The target is an MBL fold metallo-hydrolase from Jeotgalibaca porci.

Target sequence: PFRISFLKTLHPVPCYALEIIEITTGKKLVFTADSGYLADFVSFSKDADVLLADTNFFQGQEGHKVHMTSYEVGNIAKEAKVQKLILTHLPPSGEWEKLLEEAKEAAGDVVVQLAEKDLQIII

Starting nanobody, numbered sequentially along the chain, as is the target: QVQLVESGGGLVQAGGSLRLSCAASRRDDGIDAYAWFRQAPGKEREFVAKIRLRTGRPTYGDSVKGRFTISRDKGKNTVYLQMDSLKPEDTAVYYCAALNIILSLSPRSPGDYWGQGTQVTVSS

Predicted starting complex, target first:
């Protein structure tokens, strides 16, 4: 069974991030949904096995009230000590390899990967 | 494929101590954590302790916090559970687990490995 908890995000409409805990093993997955940066994401994501994060902007646009940058999500992952960070809600312009490298630089030793069609997460 | 073998279980008086060991057949760089779980007859499996391999960070279930200590010997691929101040309520089969998170386009395994368990019996 799973326990799911919510955190209201920074977004123009009511939107909630999910904390999902697999009760049998204690594995933790966090999905930010759509959000600008919130410091509360660090505590909400603490020790998560997987963080799936709204990463619509390249580094340099920090503080946007709708979506986060590669730098912001990478830093959340590092400070929360997550195992793996998956970037989603990617920039429509493309250049996703650049986005990935920016996030990796901010995340330190956290494993960082882009979301893509058919990627599976098994917890 | 990782095989896990628990040892060190047995019969002990309340207030006593036991140390469980879990030997892993090989190092697997994909394993995220080793953990101990326990199950008493007729009860649900209960989380006891976990140690994350990247950081060495331990976490404990509320019922054992302060009495049990999880640790790891990297060189021997072995995980330990030191159980102190044992109570009759700690009587259970204790299982070692290797927990993993799979990120793959073509996953081939379930990611988790479980030992066969070792019996711990605490007499009053």

All structures and binding effects here are model predictions, and experiments might show otherwise.

What D32->A/I102->M does to predicted binding is weaken it greatly. In the starting design, which is the first template, D32 of CDR1 hydrogen bonds to target Q83, while I102 of CDR3 lies against target I122 and pairs with its backbone. Alanine cannot make the side-chain hydrogen bond, and methionine is more flexible than isoleucine. The variant has no reliable placement on the target, and either mutation could be responsible.

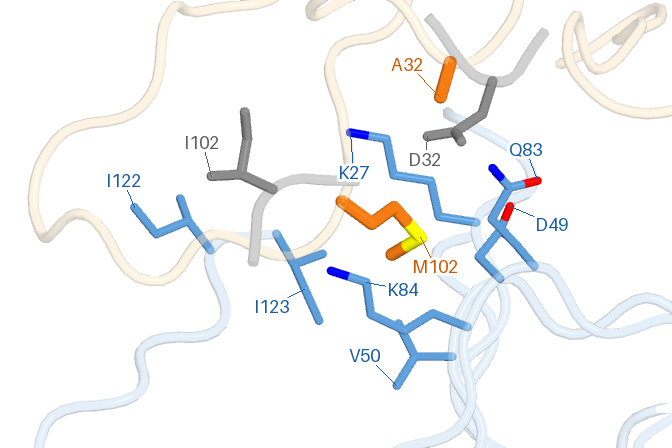
D32->A/I102->M near target Q83, K84 and I122, with old side chains in gray, new ones in orange and target residues in blue. These views use one predicted model apiece and draw its polar contacts as dashes; some don't hold up in repeat predictions, and the text doesn't count them.

As a variant of the template, R52->K/S104->T is predicted to be a much weaker binder. R52 of CDR2 forms a salt bridge with target D49 and hydrogen bonds to the target backbone at D47 and K81. Lysine keeps the charge but lacks the broad guanidinium group that suits several partners at once. Threonine adds a branch at CDR3 position 104, whose backbone pairs with target Q120. No dependable complex emerges to separate the two effects.

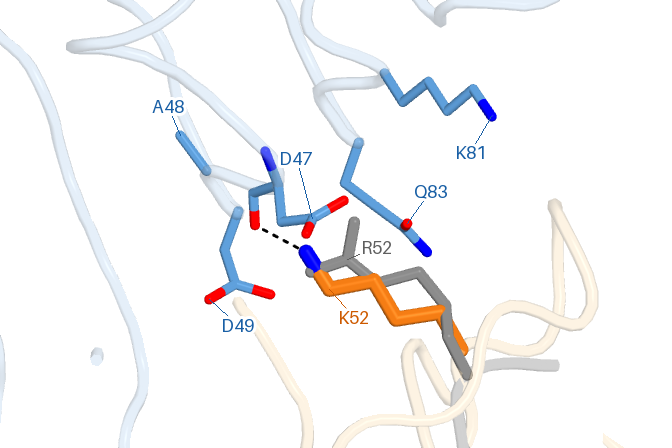
R52->K with target D47, A48, D49, K81 and Q83.

The next change is I101->T, and the modelled hold on the target is far looser. Binder I101 nestles among target K27, D49, K84 and I123, and its backbone hydrogen bonds to K84. Threonine is also branched, but smaller and polar. The variant's position is uncertain, though the result suggests that this site needs nonpolar bulk despite its charged neighbors.

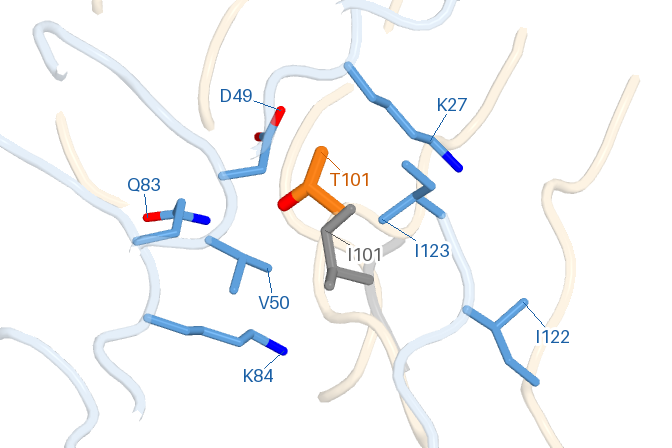
I101->T, laid onto the earlier design's pose, with target K27, D49, K84 and I123.

Due to L103->I, the predicted interaction is reinforced. In CDR3, L103 rests against target K84, I86 and I121. Isoleucine keeps these contacts and reaches target L119 too, although binder I101 loses its side-chain contact with K84. Branching nearer the backbone probably fits this hydrophobic patch better, and may favor the extended shape that CDR3 takes along the target's strand. This design becomes the template.

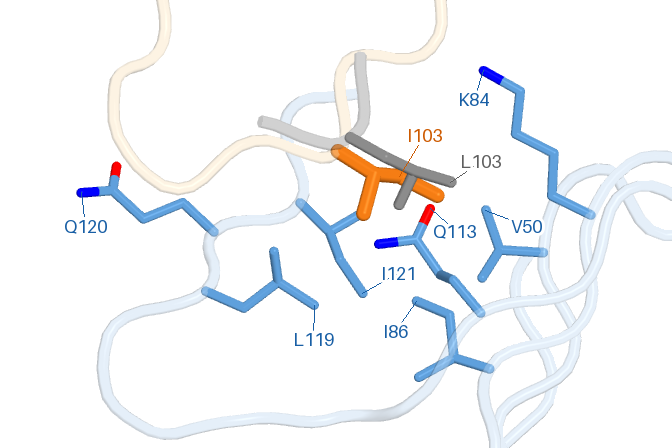
L103->I with target K84, I86, L119 and I121.

With D32->W, binding is expected to decrease relative to the template. Binder D32 now has a salt bridge to target K84 as well as its hydrogen bond to Q83. Tryptophan leans on both residues but makes neither polar interaction, and the backbone hydrogen bond from binder I101 to K84 also goes. New polar contacts from binder R52 to target D47 and from R54 to target V82 apparently do not compensate. A small acidic side chain seems to suit this spot better than a large ring.

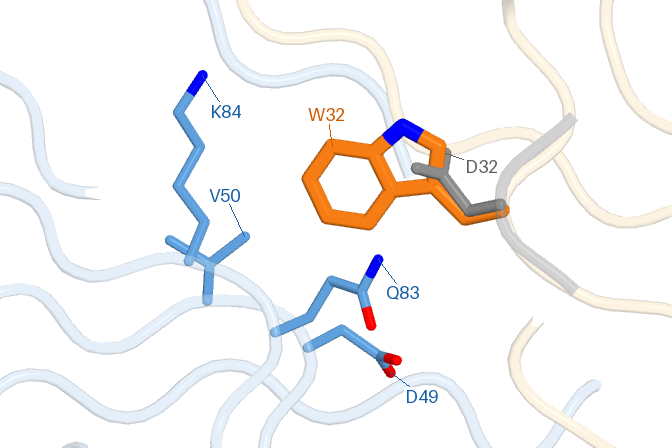
D32->W with target D49, Q83 and K84.

When D32->H/L99->N is introduced, the modelled complex is much weaker. Histidine removes the negative charge facing target K84. Asparagine puts a polar amide where L99 of CDR3 lies against target T25 and K27. Both are plausible costs, but the design finds no convincing binding position and neither can be singled out.

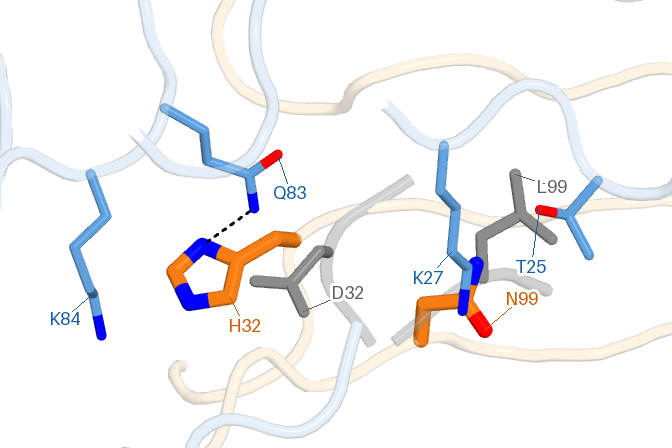
D32->H/L99->N with target T25, K27, Q83 and K84.

What R54->H/P110->A does to predicted binding is leave it about as it is. R54 of CDR2 hydrogen bonds to the backbone of target D109 and rests on V111, whereas the shorter histidine only grazes them. CDR3 position 110 has no lasting target contact as either proline or alanine. The R54 contacts therefore look dispensable, and the template is unchanged.

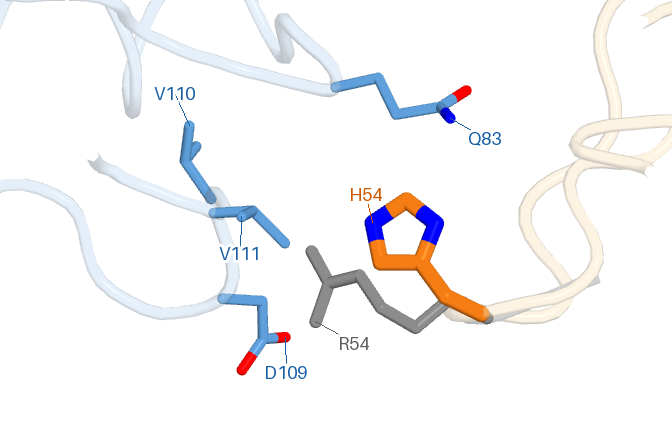
R54->H with target D109, V110 and V111.

The R52->W/R57->Y variant is predicted to be a far weaker binder than the template. Tryptophan keeps only a contact with target Q83, giving up R52's salt bridge to D49 and its hydrogen bonds to Q83 and the backbone of D47, A48 and K81. Also in CDR2, tyrosine stays against target K81 but loses R57's salt bridge to D47. Binder D32 lets go of Q83 as well. Dismantling this polar network likely explains the drop, though each mutation's share is unknown.

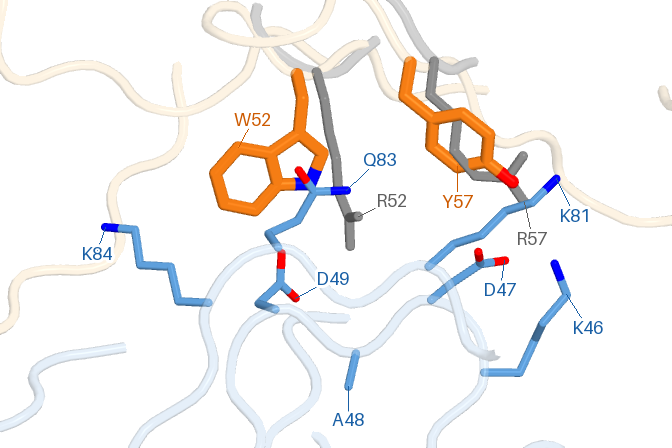
R52->W/R57->Y with target D47, A48, D49, K81 and Q83.

For I103->F, the computed hold on the target is much looser. Binder I103 fits among target K84, I86, L119 and I121, and with phenylalanine there the binder has no trustworthy placement. Since leucine and isoleucine are both accommodated, the rigid ring is probably too large or the wrong shape. Hydrophobicity alone does not seem to be enough.

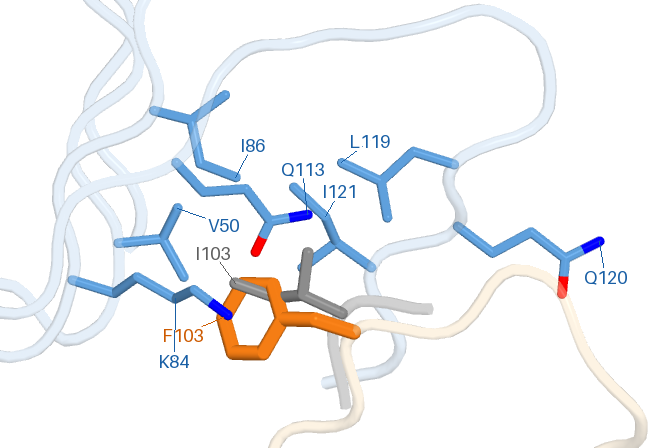
I103->F with target K84, I86, L119 and I121.

Due to I101->L/L105->P, the predicted interaction is severely undermined. Leucine shifts the branch point of the side chain that meets target K27, D49 and I123. Proline shortens the CDR3 side chain lying along target E116, D118 and L119, and it constrains the backbone next to S104's pairing with target Q120. The complex is too uncertain to show which matters more.

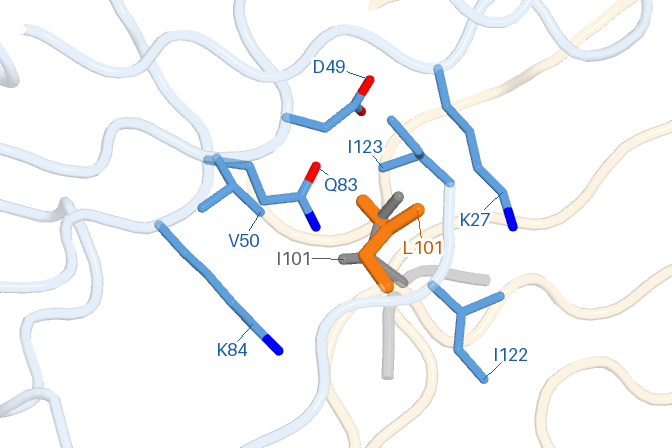
I101->L with target K27, D49, K84 and I123.

Once I102->V/L105->F is in place, binding is expected to stay about level with the template. Valine loses the side-chain contact with target I122 but preserves the backbone pairing. Phenylalanine covers target E116, D118 and L119, as leucine does. This suggests that position 102 works mainly through its backbone and that position 105 has room for a ring. Neither mutation is carried forward.

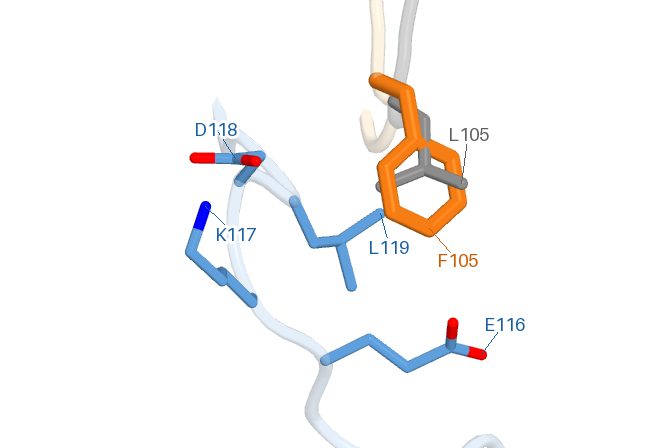
L105->F with target E116, K117, D118 and L119.

When S104->H is introduced, the predicted complex is far weaker. Binder S104 bonds to target Q120 through its backbone, which histidine could do in principle, yet the variant has no well-defined position on the target. The contacts do not explain this, though a bulkier side chain may crowd the pairing or reshape CDR3.

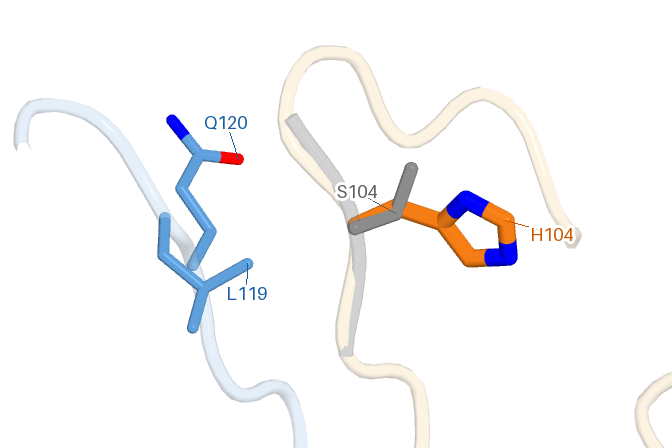
S104->H with target L119 and Q120.

What I101->V/L105->P does to modelled binding is weaken it. Valine retains target D49, I123 and the backbone bond to K84, but no longer reaches K27. Proline only brushes target D118, L119 and Q120, and binder D32 loses its grip on Q83. The drop is smaller than with I101->L/L105->P, so alongside this proline, valine is better tolerated than leucine. Position 101 may prefer a nonpolar side chain that branches close to the backbone.

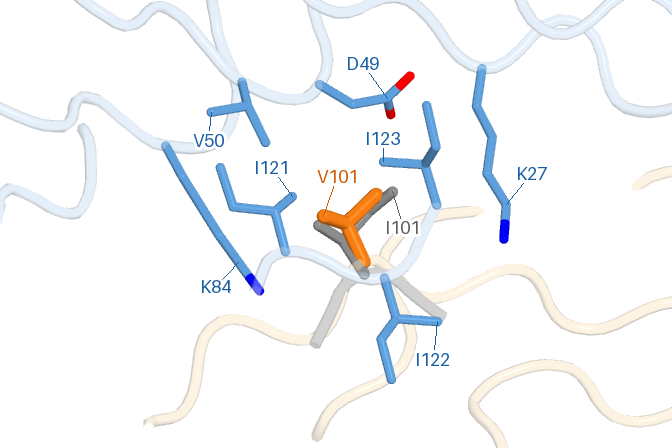
I101->V with target K27, D49, K84 and I123.

Compared with the template, N100->Q/I102->R is predicted to be a stronger binder. In CDR3, glutamine keeps the backbone hydrogen bond to target K27. Arginine keeps the backbone pairing with target I122 but gives up the side-chain contact. Neither gains a partner directly, but binder I103 now also touches target V50, so the loop may sit more snugly. The credit cannot be divided between the mutations, and both enter the new template.

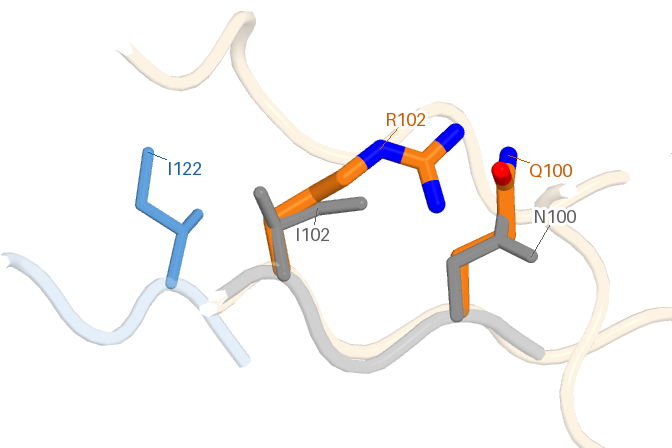
N100->Q/I102->R with target I122.

The change R57->H leaves the predicted hold neither clearly tighter nor looser. Binder R57 forms a salt bridge with target D47 but lies close to the like charges of target K46 and K81. Histidine hydrogen bonds to D47 and still rests on K81. The lost attraction and the relieved repulsion may roughly cancel, and the template keeps R57.

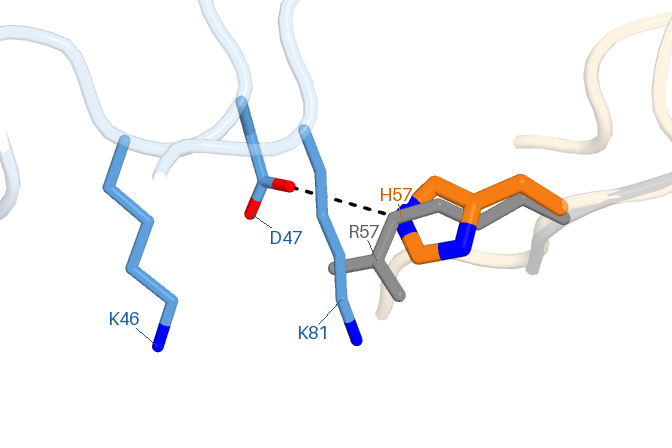
R57->H with target K46, D47 and K81.

Due to R57->Y/S104->G, the modelled interaction is badly undermined. Tyrosine trades the salt bridge to target D47 for a hydrogen bond to K46, and lies against D47 and K81. Glycine keeps the backbone pairing with target Q120 but may make CDR3 too flexible. Binder I101 gains contact with target Q83 and K84, while R52 loses its bonds to the backbone of target A48 and K81, and L99 leaves target T25. Either mutation could drive these shifts.

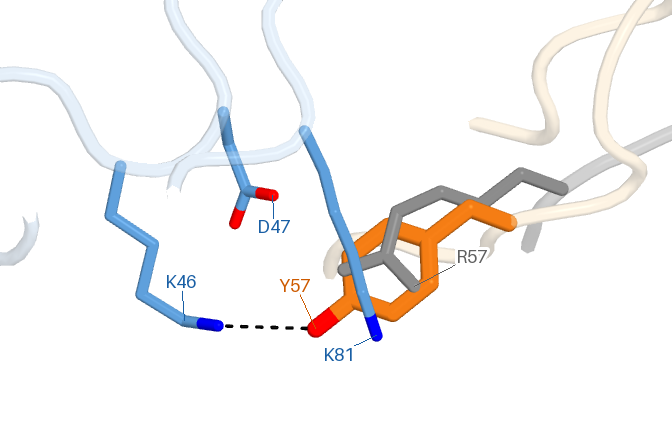
R57->Y with target K46, D47 and K81.

With T55->N, binding is expected to remain about level with the template. This CDR2 position only skims target D109 as either threonine or asparagine, so exchanging one small polar side chain for another probably matters little. The mutation is not kept.

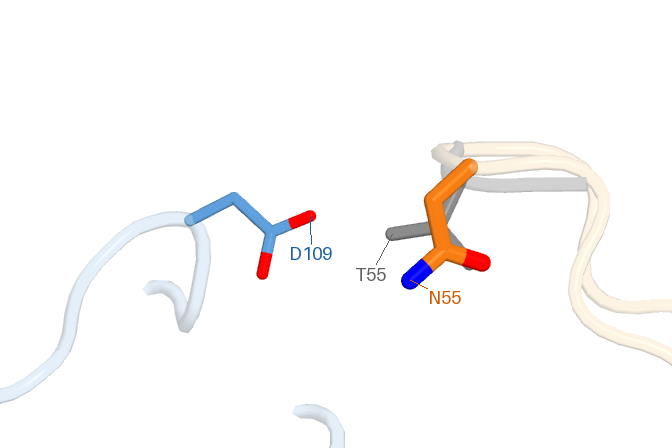
T55->N with target D109.

The best design carries N100->Q/I102->R/L103->I. It is predicted to bind far better than the starting nanobody, with moderate confidence in the modelled interface.

Final sequence: QVQLVESGGGLVQAGGSLRLSCAASRRDDGIDAYAWFRQAPGKEREFVAKIRLRTGRPTYGDSVKGRFTISRDKGKNTVYLQMDSLKPEDTAVYYCAALQIRISLSPRSPGDYWGQGTQVTVSS

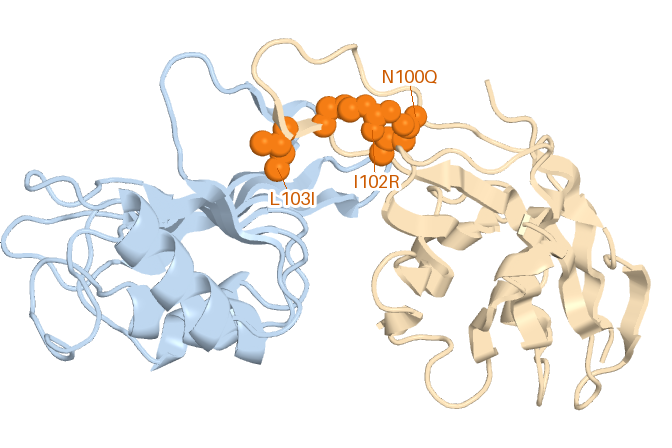
The whole final complex, with the target in pale blue, the binder in pale orange and the side chains that differ from the start as orange spheres.

The predictions favor a binder whose CDR3 runs along the target's C-terminal strand, with the backbones of positions 102 and 104 paired to target I122 and Q120. Between and beside them, side-chain shape matters. Isoleucine does best at 103, against target V50, K84, I86, L119 and I121, and at 101, against target K27, D49 and I123. Serine is the safe choice at 104, since every design that replaces it fares far worse, although only histidine is tested alone. Position 102 accommodates isoleucine, valine or arginine, with arginine and Q100 together giving the best result. Position 105 accepts leucine or phenylalanine over target E116, D118 and L119.

Around this core, the predictions favor keeping the polar contacts: acidic binder D32 facing target Q83 and K84, and R52 bonding to the target backbone at D47, A48 and K81. The final model also has salt bridges from binder K50 to target D49 and from binder D112 to target K27, along with binder F37 against target T25 and P107 against target Q120 and I122, none of them tested by mutation. Binder positions 54, 55 and 110 appear more forgiving, and 57 accepts histidine.

The clearest things to avoid, by these predictions, are threonine at 101, phenylalanine at 103, histidine at 104 and tryptophan at 32. Replacing R52 or L99, or placing tyrosine at 57 or proline at 105, also looks risky, though that evidence comes only from paired mutations.